# Nanobody variants against a winged helix-turn-helix protein

The nanobody covers a largely helical surface on a winged helix-turn-helix domain-containing protein from Nitrobacteraceae. Helices from near either end of the target sequence present aromatic and small side chains, bordered by more polar loops.

Target sequence: MTDHPCKGLGKAATNAFEAIAVNHQPHCSKVTLQRLLERGLIAREDRLMHFRDGLPPCRIAGYFVPLPVHYQWCTWASEQFGE

Starting nanobody: EVQLVESGGGLVQPGGSLRLSCAASGRISSFNVVAWYRQAPGKGRELVAGITKDGRTFYADSVKGRFTISRDNAKNTLYLQMNSLRPEDTAVYYCAALEFRPRGGLGLGYRYGFYWGQGTLVTVSS

Numbering is sequential along each chain and follows no antibody scheme. All structures here are computer models, and the effects on binding are predictions from scoring them, not measurements. Each mutant carries edits to the nanobody and is compared with the baseline, the best design up to that point.

## F to Y at position 114

Changing F to Y at position 114 is predicted to diminish binding. In CDR3, F114 lies against target S78, F81 and G82, where a helix ends. The mutant cannot be placed reliably, so a poor fit for the added hydroxyl is only an inference.

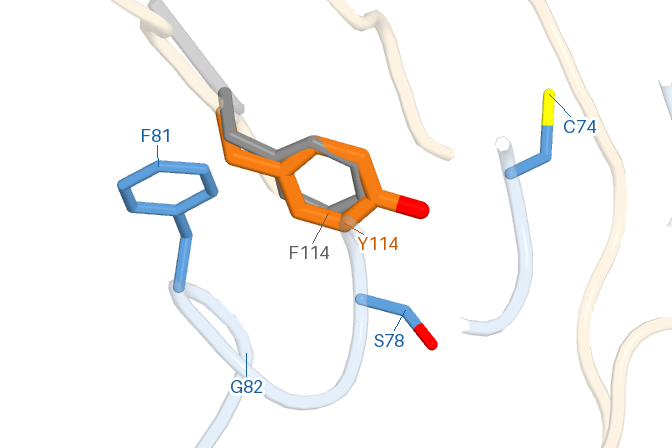
F to Y at position 114, with the old side chain gray, the new one orange, and target C74, S78, F81 and G82 blue. These views use one predicted model apiece and draw its polar contacts as dashes; only those that persist from model to model count as bonds in the text.

## N to S at position 32

With N to S at position 32, the mutant ranks about level with the baseline, which stands. Both small polar side chains rest against target V22, suggesting that this CDR1 contact does not need the amide.

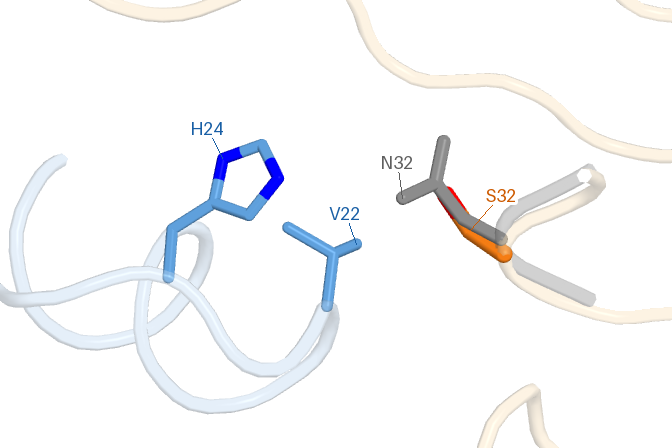
N to S at position 32, with target V22 and H24.

## V to T at position 33

The edit of V to T at position 33 leaves the ranking essentially unchanged and is not kept. This CDR1 residue still touches target C74, and its new hydroxyl hydrogen-bonds to target H70. Binder F58 loses its own contact with target C74, which may offset the gain.

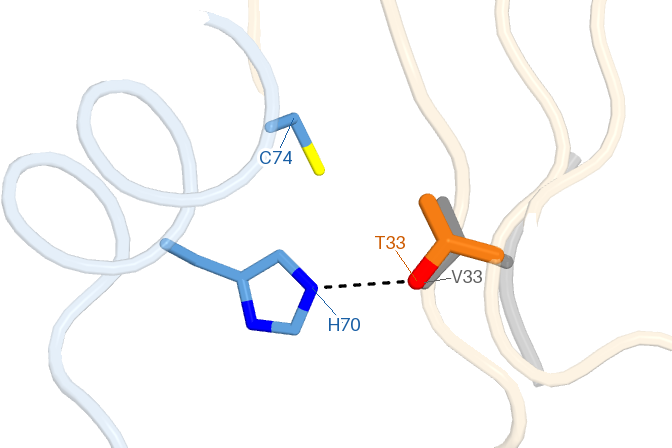
V to T at position 33, with target H70 and C74.

## Y to R at position 59

The mutant with Y to R at position 59 scores above the baseline and replaces it. This CDR2 residue trades an aromatic ring for a flexible, positively charged chain, yet only grazes target Y71 in either form. The contacts do not explain the improvement.

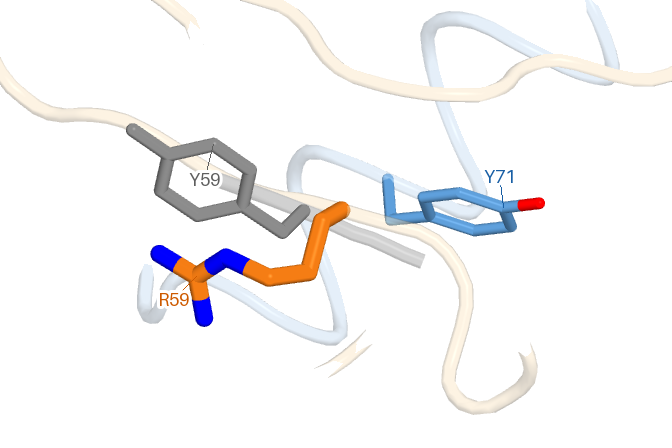
Y to R at position 59, with target Y71.

## Y to T at position 112

Changing Y to T at position 112 is predicted to diminish binding sharply. In CDR3, Y112 hydrogen-bonds to target E18 and W73 and nestles against both, along with target W76, A77 and F81. Threonine retains a hydroxyl but is probably too short to span this site, and the mutant has no dependable modelled orientation.

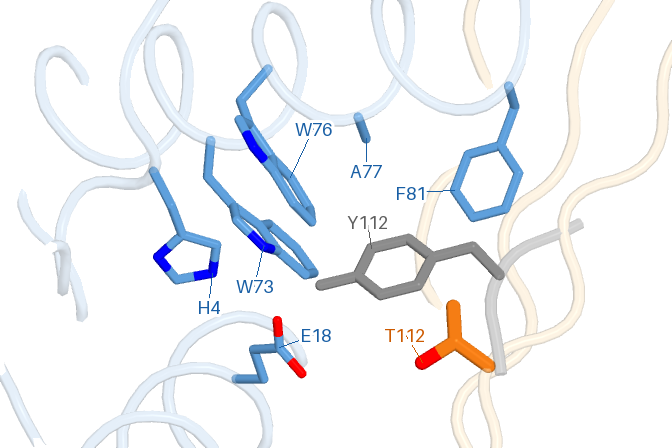
Y to T at position 112, with target E18, W73, W76, A77 and F81.

## F to L at position 114

With F to L at position 114, the mutant ranks far lower. Baseline F114 covers target A77, S78 and F81, while the mutant's placement is uncertain. Leucine is also nonpolar, so hydrophobicity alone seems a poor substitute for a flat ring.

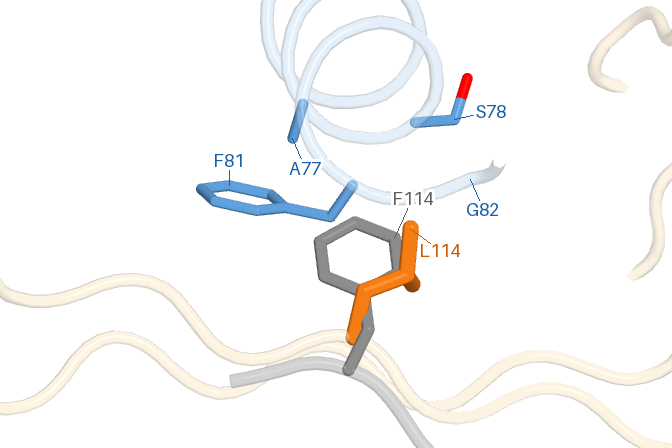
F to L at position 114, with target A77, S78, F81 and G82.

## D to E at position 54

The edit of D to E at position 54 scores on a par with the baseline and is set aside. Either acid touches target N23 from CDR2, and the extra methylene brings no new partner.

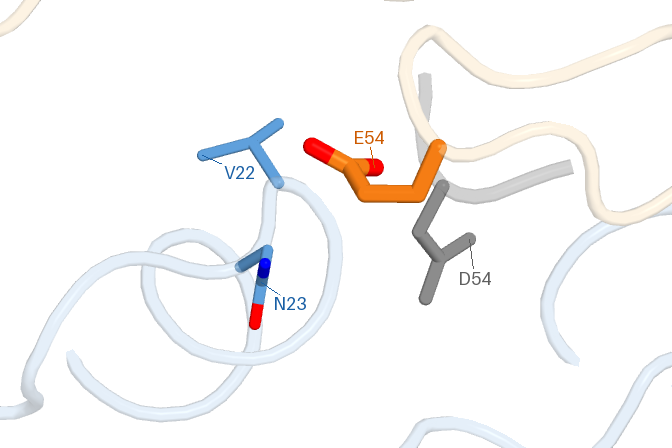
D to E at position 54, with target V22 and N23.

## F to K at position 114

A mutant carrying F to K at position 114 scores far below the baseline. The ring that meets target A77, S78 and F81 is gone, and no trustworthy complex emerges. A flexible, charged side chain is probably ill suited to this mostly nonpolar patch.

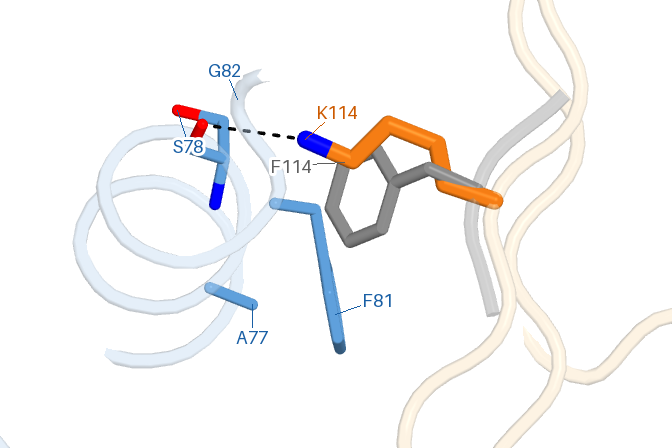
F to K at position 114, with target A77, S78, F81 and G82.

## Y to N at position 112

The design ranks far lower with Y to N at position 112. Its contacts cannot be assigned with confidence. Asparagine can form hydrogen bonds, but like threonine it presumably cannot reach target E18 and W73 while also covering target W76, A77 and F81.

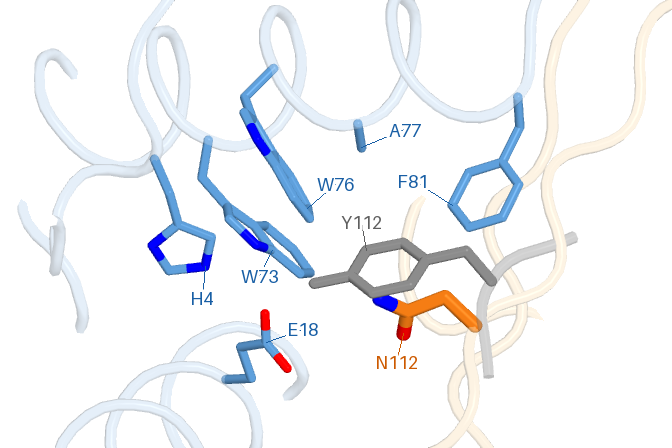
Y to N at position 112, with target E18, W73, W76, A77 and F81.

## D to L at position 54

Changing D to L at position 54 has little predicted effect on binding, and D54 stays. Leucine touches target N23 as both acids do, so charge appears unimportant here.

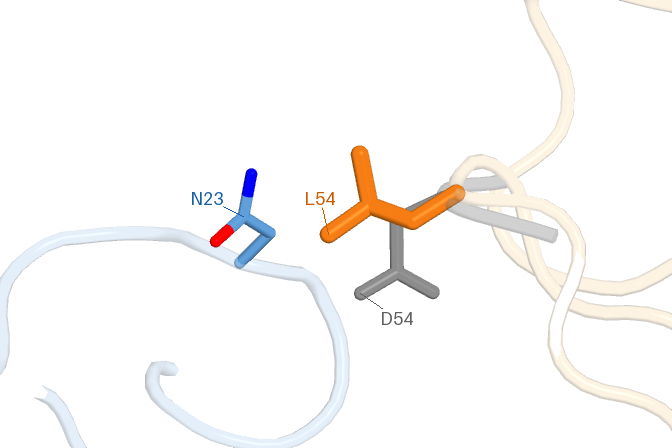
D to L at position 54, with target N23.

## K to N at position 53 and F to E at position 58

Together, K to N at position 53 and F to E at position 58 are predicted to diminish binding greatly. In CDR2, K53 has no consistent partner, whereas F58 lies along a helix against target L67, H70, Y71 and C74. Replacing that ring with a charge is the likelier cause, but neither edit is tested alone and the mutant's geometry is uncertain.

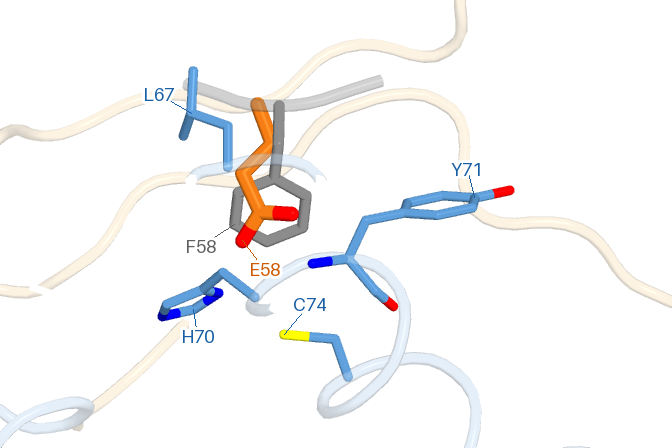
F to E at position 58, with target L67, H70, Y71 and C74.

## R to G at position 56 and F to V at position 114

The mutant combining R to G at position 56 with F to V at position 114 scores far below the baseline. It removes side chains that touch target L67 (from binder R56) and target A77, S78 and F81 (from binder F114), and it cannot be positioned reliably. The drop agrees with the other edits at position 114, although glycine may contribute by loosening CDR2.

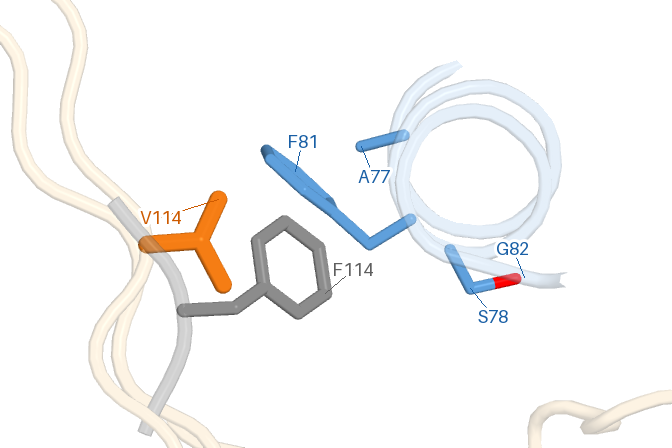
F to V at position 114, with target A77, S78, F81 and G82.

## K to S at position 53 and F to V at position 100

With K to S at position 53 and F to V at position 100, the mutant ranks higher, and both edits join R59 in the baseline. S53 hydrogen-bonds to target N23, where lysine has no lasting contact. In CDR3, the smaller V100 preserves the ring's contacts with target V22 and W73.

Elsewhere, binder L98 reaches target A77, binder F114 meets target G82, and binder W116 hydrogen-bonds to that glycine's backbone, while binder L47 loses target C74. The interface may have settled differently, but the gain cannot be assigned to either edit.

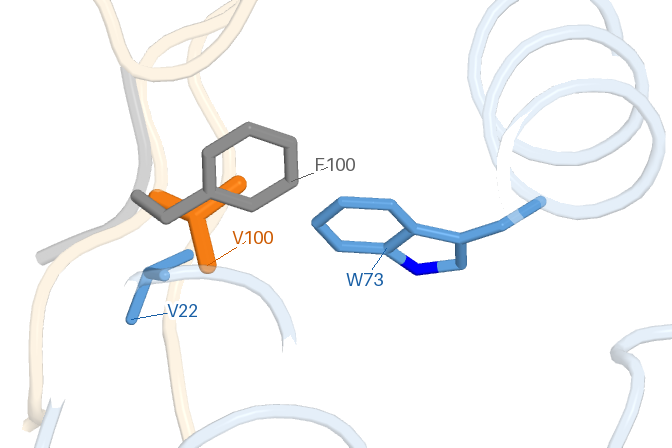
F to V at position 100, with target V22 and W73.

## Y to V at position 112 and F to Y at position 114

Pairing Y to V at position 112 with F to Y at position 114 is predicted to diminish binding severely. The baseline rings share target A77 and F81, and valine cannot supply the hydrogen bonds that Y112 makes to target E18 and W73. Both edits may contribute, though no convincing arrangement is found for the mutant.

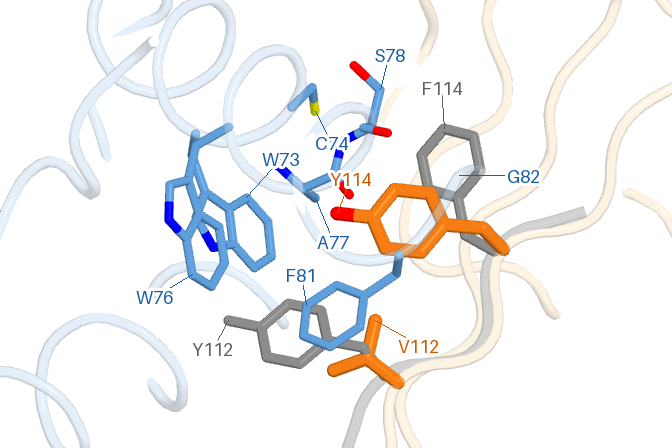
Y to V at position 112 and F to Y at position 114, laid onto the earlier design's pose, with target W73, W76, A77, S78 and F81.

## L to Y at position 108

The mutant with L to Y at position 108 ranks alongside the baseline and is not carried forward. Either CDR3 side chain only brushes target N15, so the ring probably has little surface to engage.

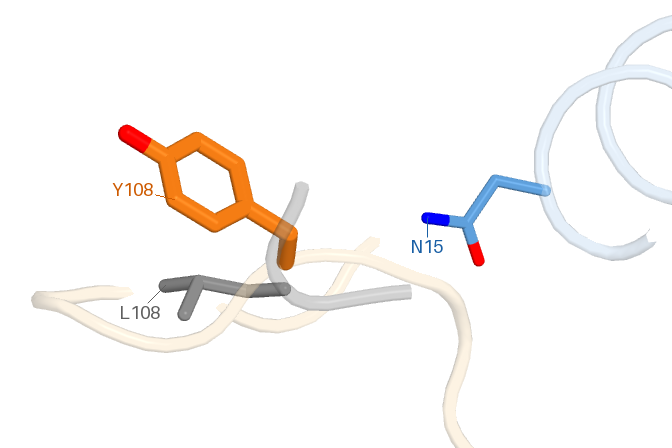
L to Y at position 108, with target N15.

## Y to L at position 110

With Y to L at position 110, the design scores far below the baseline. In CDR3, Y110 rests against target E18 and A19 and hydrogen-bonds to target H24, whereas leucine retains only the contact with target E18. Binder L98 and Y112 also lose target A77, and binder P102 loses target H24. The tyrosine may therefore help position the surrounding loop.

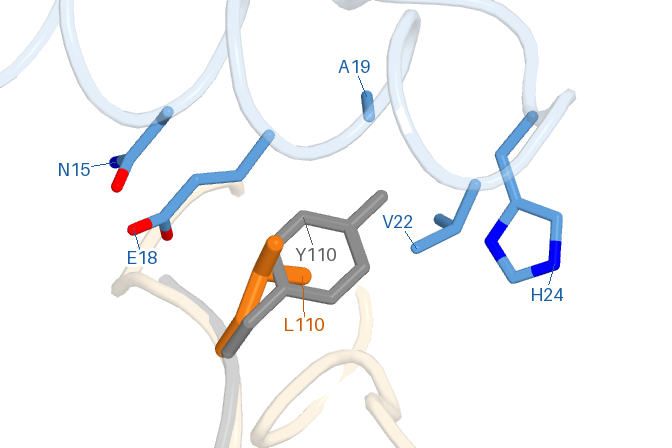
Y to L at position 110, with target E18, A19, V22 and H24.

## F to A at position 114

Changing F to A at position 114 makes the design rank far lower. Alanine still touches target F81 but gives up target A77, S78 and G82, and binder W116 loses its hydrogen bond to the target G82 backbone. A methyl group apparently leaves too much of the patch uncovered, even though binder L47 regains target C74.

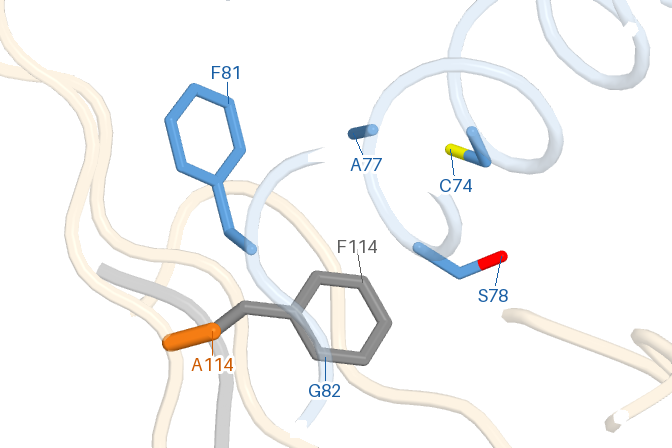
F to A at position 114, with target C74, A77, S78, F81 and G82.

## R to I at position 56

Predicted binding holds roughly steady with R to I at position 56, and the baseline is retained. R56 contacts target L67 and hydrogen-bonds to target H70 and the target V65 backbone, whereas isoleucine merely skims target L67. Binder D54 takes over from S53 in bonding to target N23, and binder Y112 loses target A77. The arginine's hydrogen bonds seem to add little, perhaps because water competes for them.

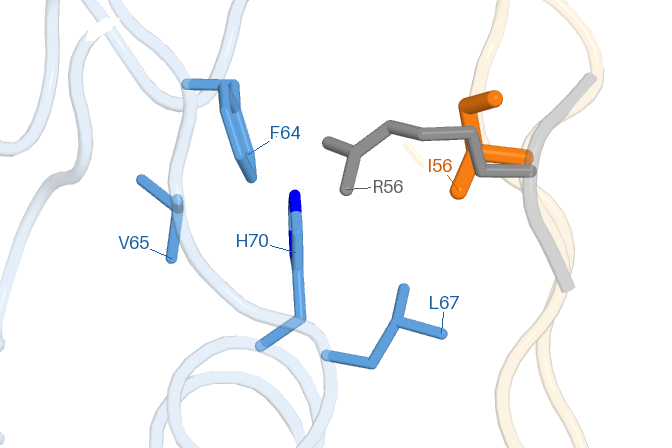
R to I at position 56, with target F64, V65, L67 and H70.

## G to K at position 113

The edit of G to K at position 113 is predicted to boost binding and is kept. Neither residue makes a persistent contact with the target. Binder R45 gains a hydrogen bond to the target G82 backbone, binder L47 regains target C74, and binder S53 trades a bond to target N23 for one to the target A21 backbone. Binder L98 loses target W73 and A77. The benefit is presumably indirect, perhaps because replacing a flexible glycine steadies CDR3 between Y112 and F114.

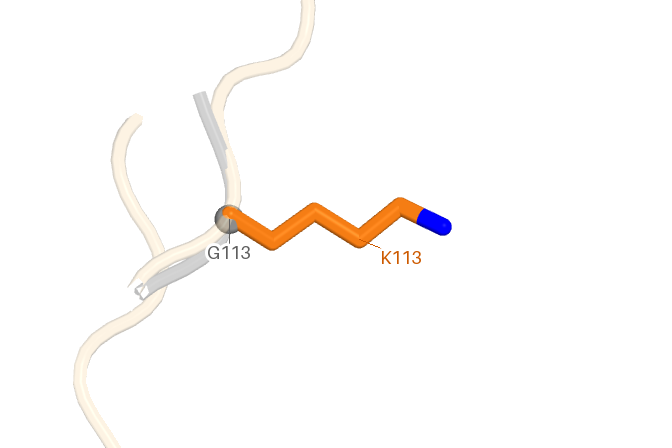
G to K at position 113, with no target residue near enough to draw.

## The highest-ranked design and the target's preferences

The best design combines Y to R at position 59, K to S at position 53, F to V at position 100 and G to K at position 113. It ranks far higher than the start, and its interface is modelled with confidence.

Final nanobody: EVQLVESGGGLVQPGGSLRLSCAASGRISSFNVVAWYRQAPGKGRELVAGITSDGRTFRADSVKGRFTISRDNAKNTLYLQMNSLRPEDTAVYYCAALEVRPRGGLGLGYRYKFYWGQGTLVTVSS

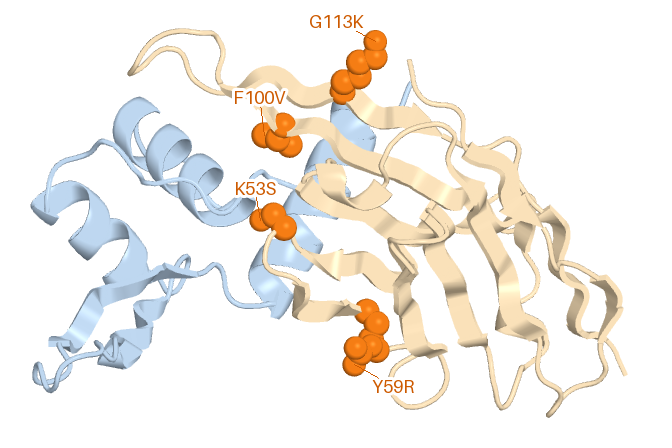
The final complex, with the target pale blue, the binder pale orange and side chains that differ from the start as orange spheres.

The predictions favor an aromatic CDR3: Y110 reaching target H24, Y112 bonding to target E18 and W73, and F114 covering target A77, S78, F81 and G82. A ring at binder position 58 also appears favored, though that evidence comes from a double mutant. Framework residues Y37, R45, L47, A60 and W116 extend the interface, but their preferences are untested.

Around this core, the predictions favor R59, K113 and the pairing of S53 with V100, while positions 32, 33, 54, 56 and 108 tolerate the edits tried. They argue against replacing the rings at 110, 112 and 114 with small, aliphatic or charged side chains, and at 114 even an added hydroxyl is disfavored.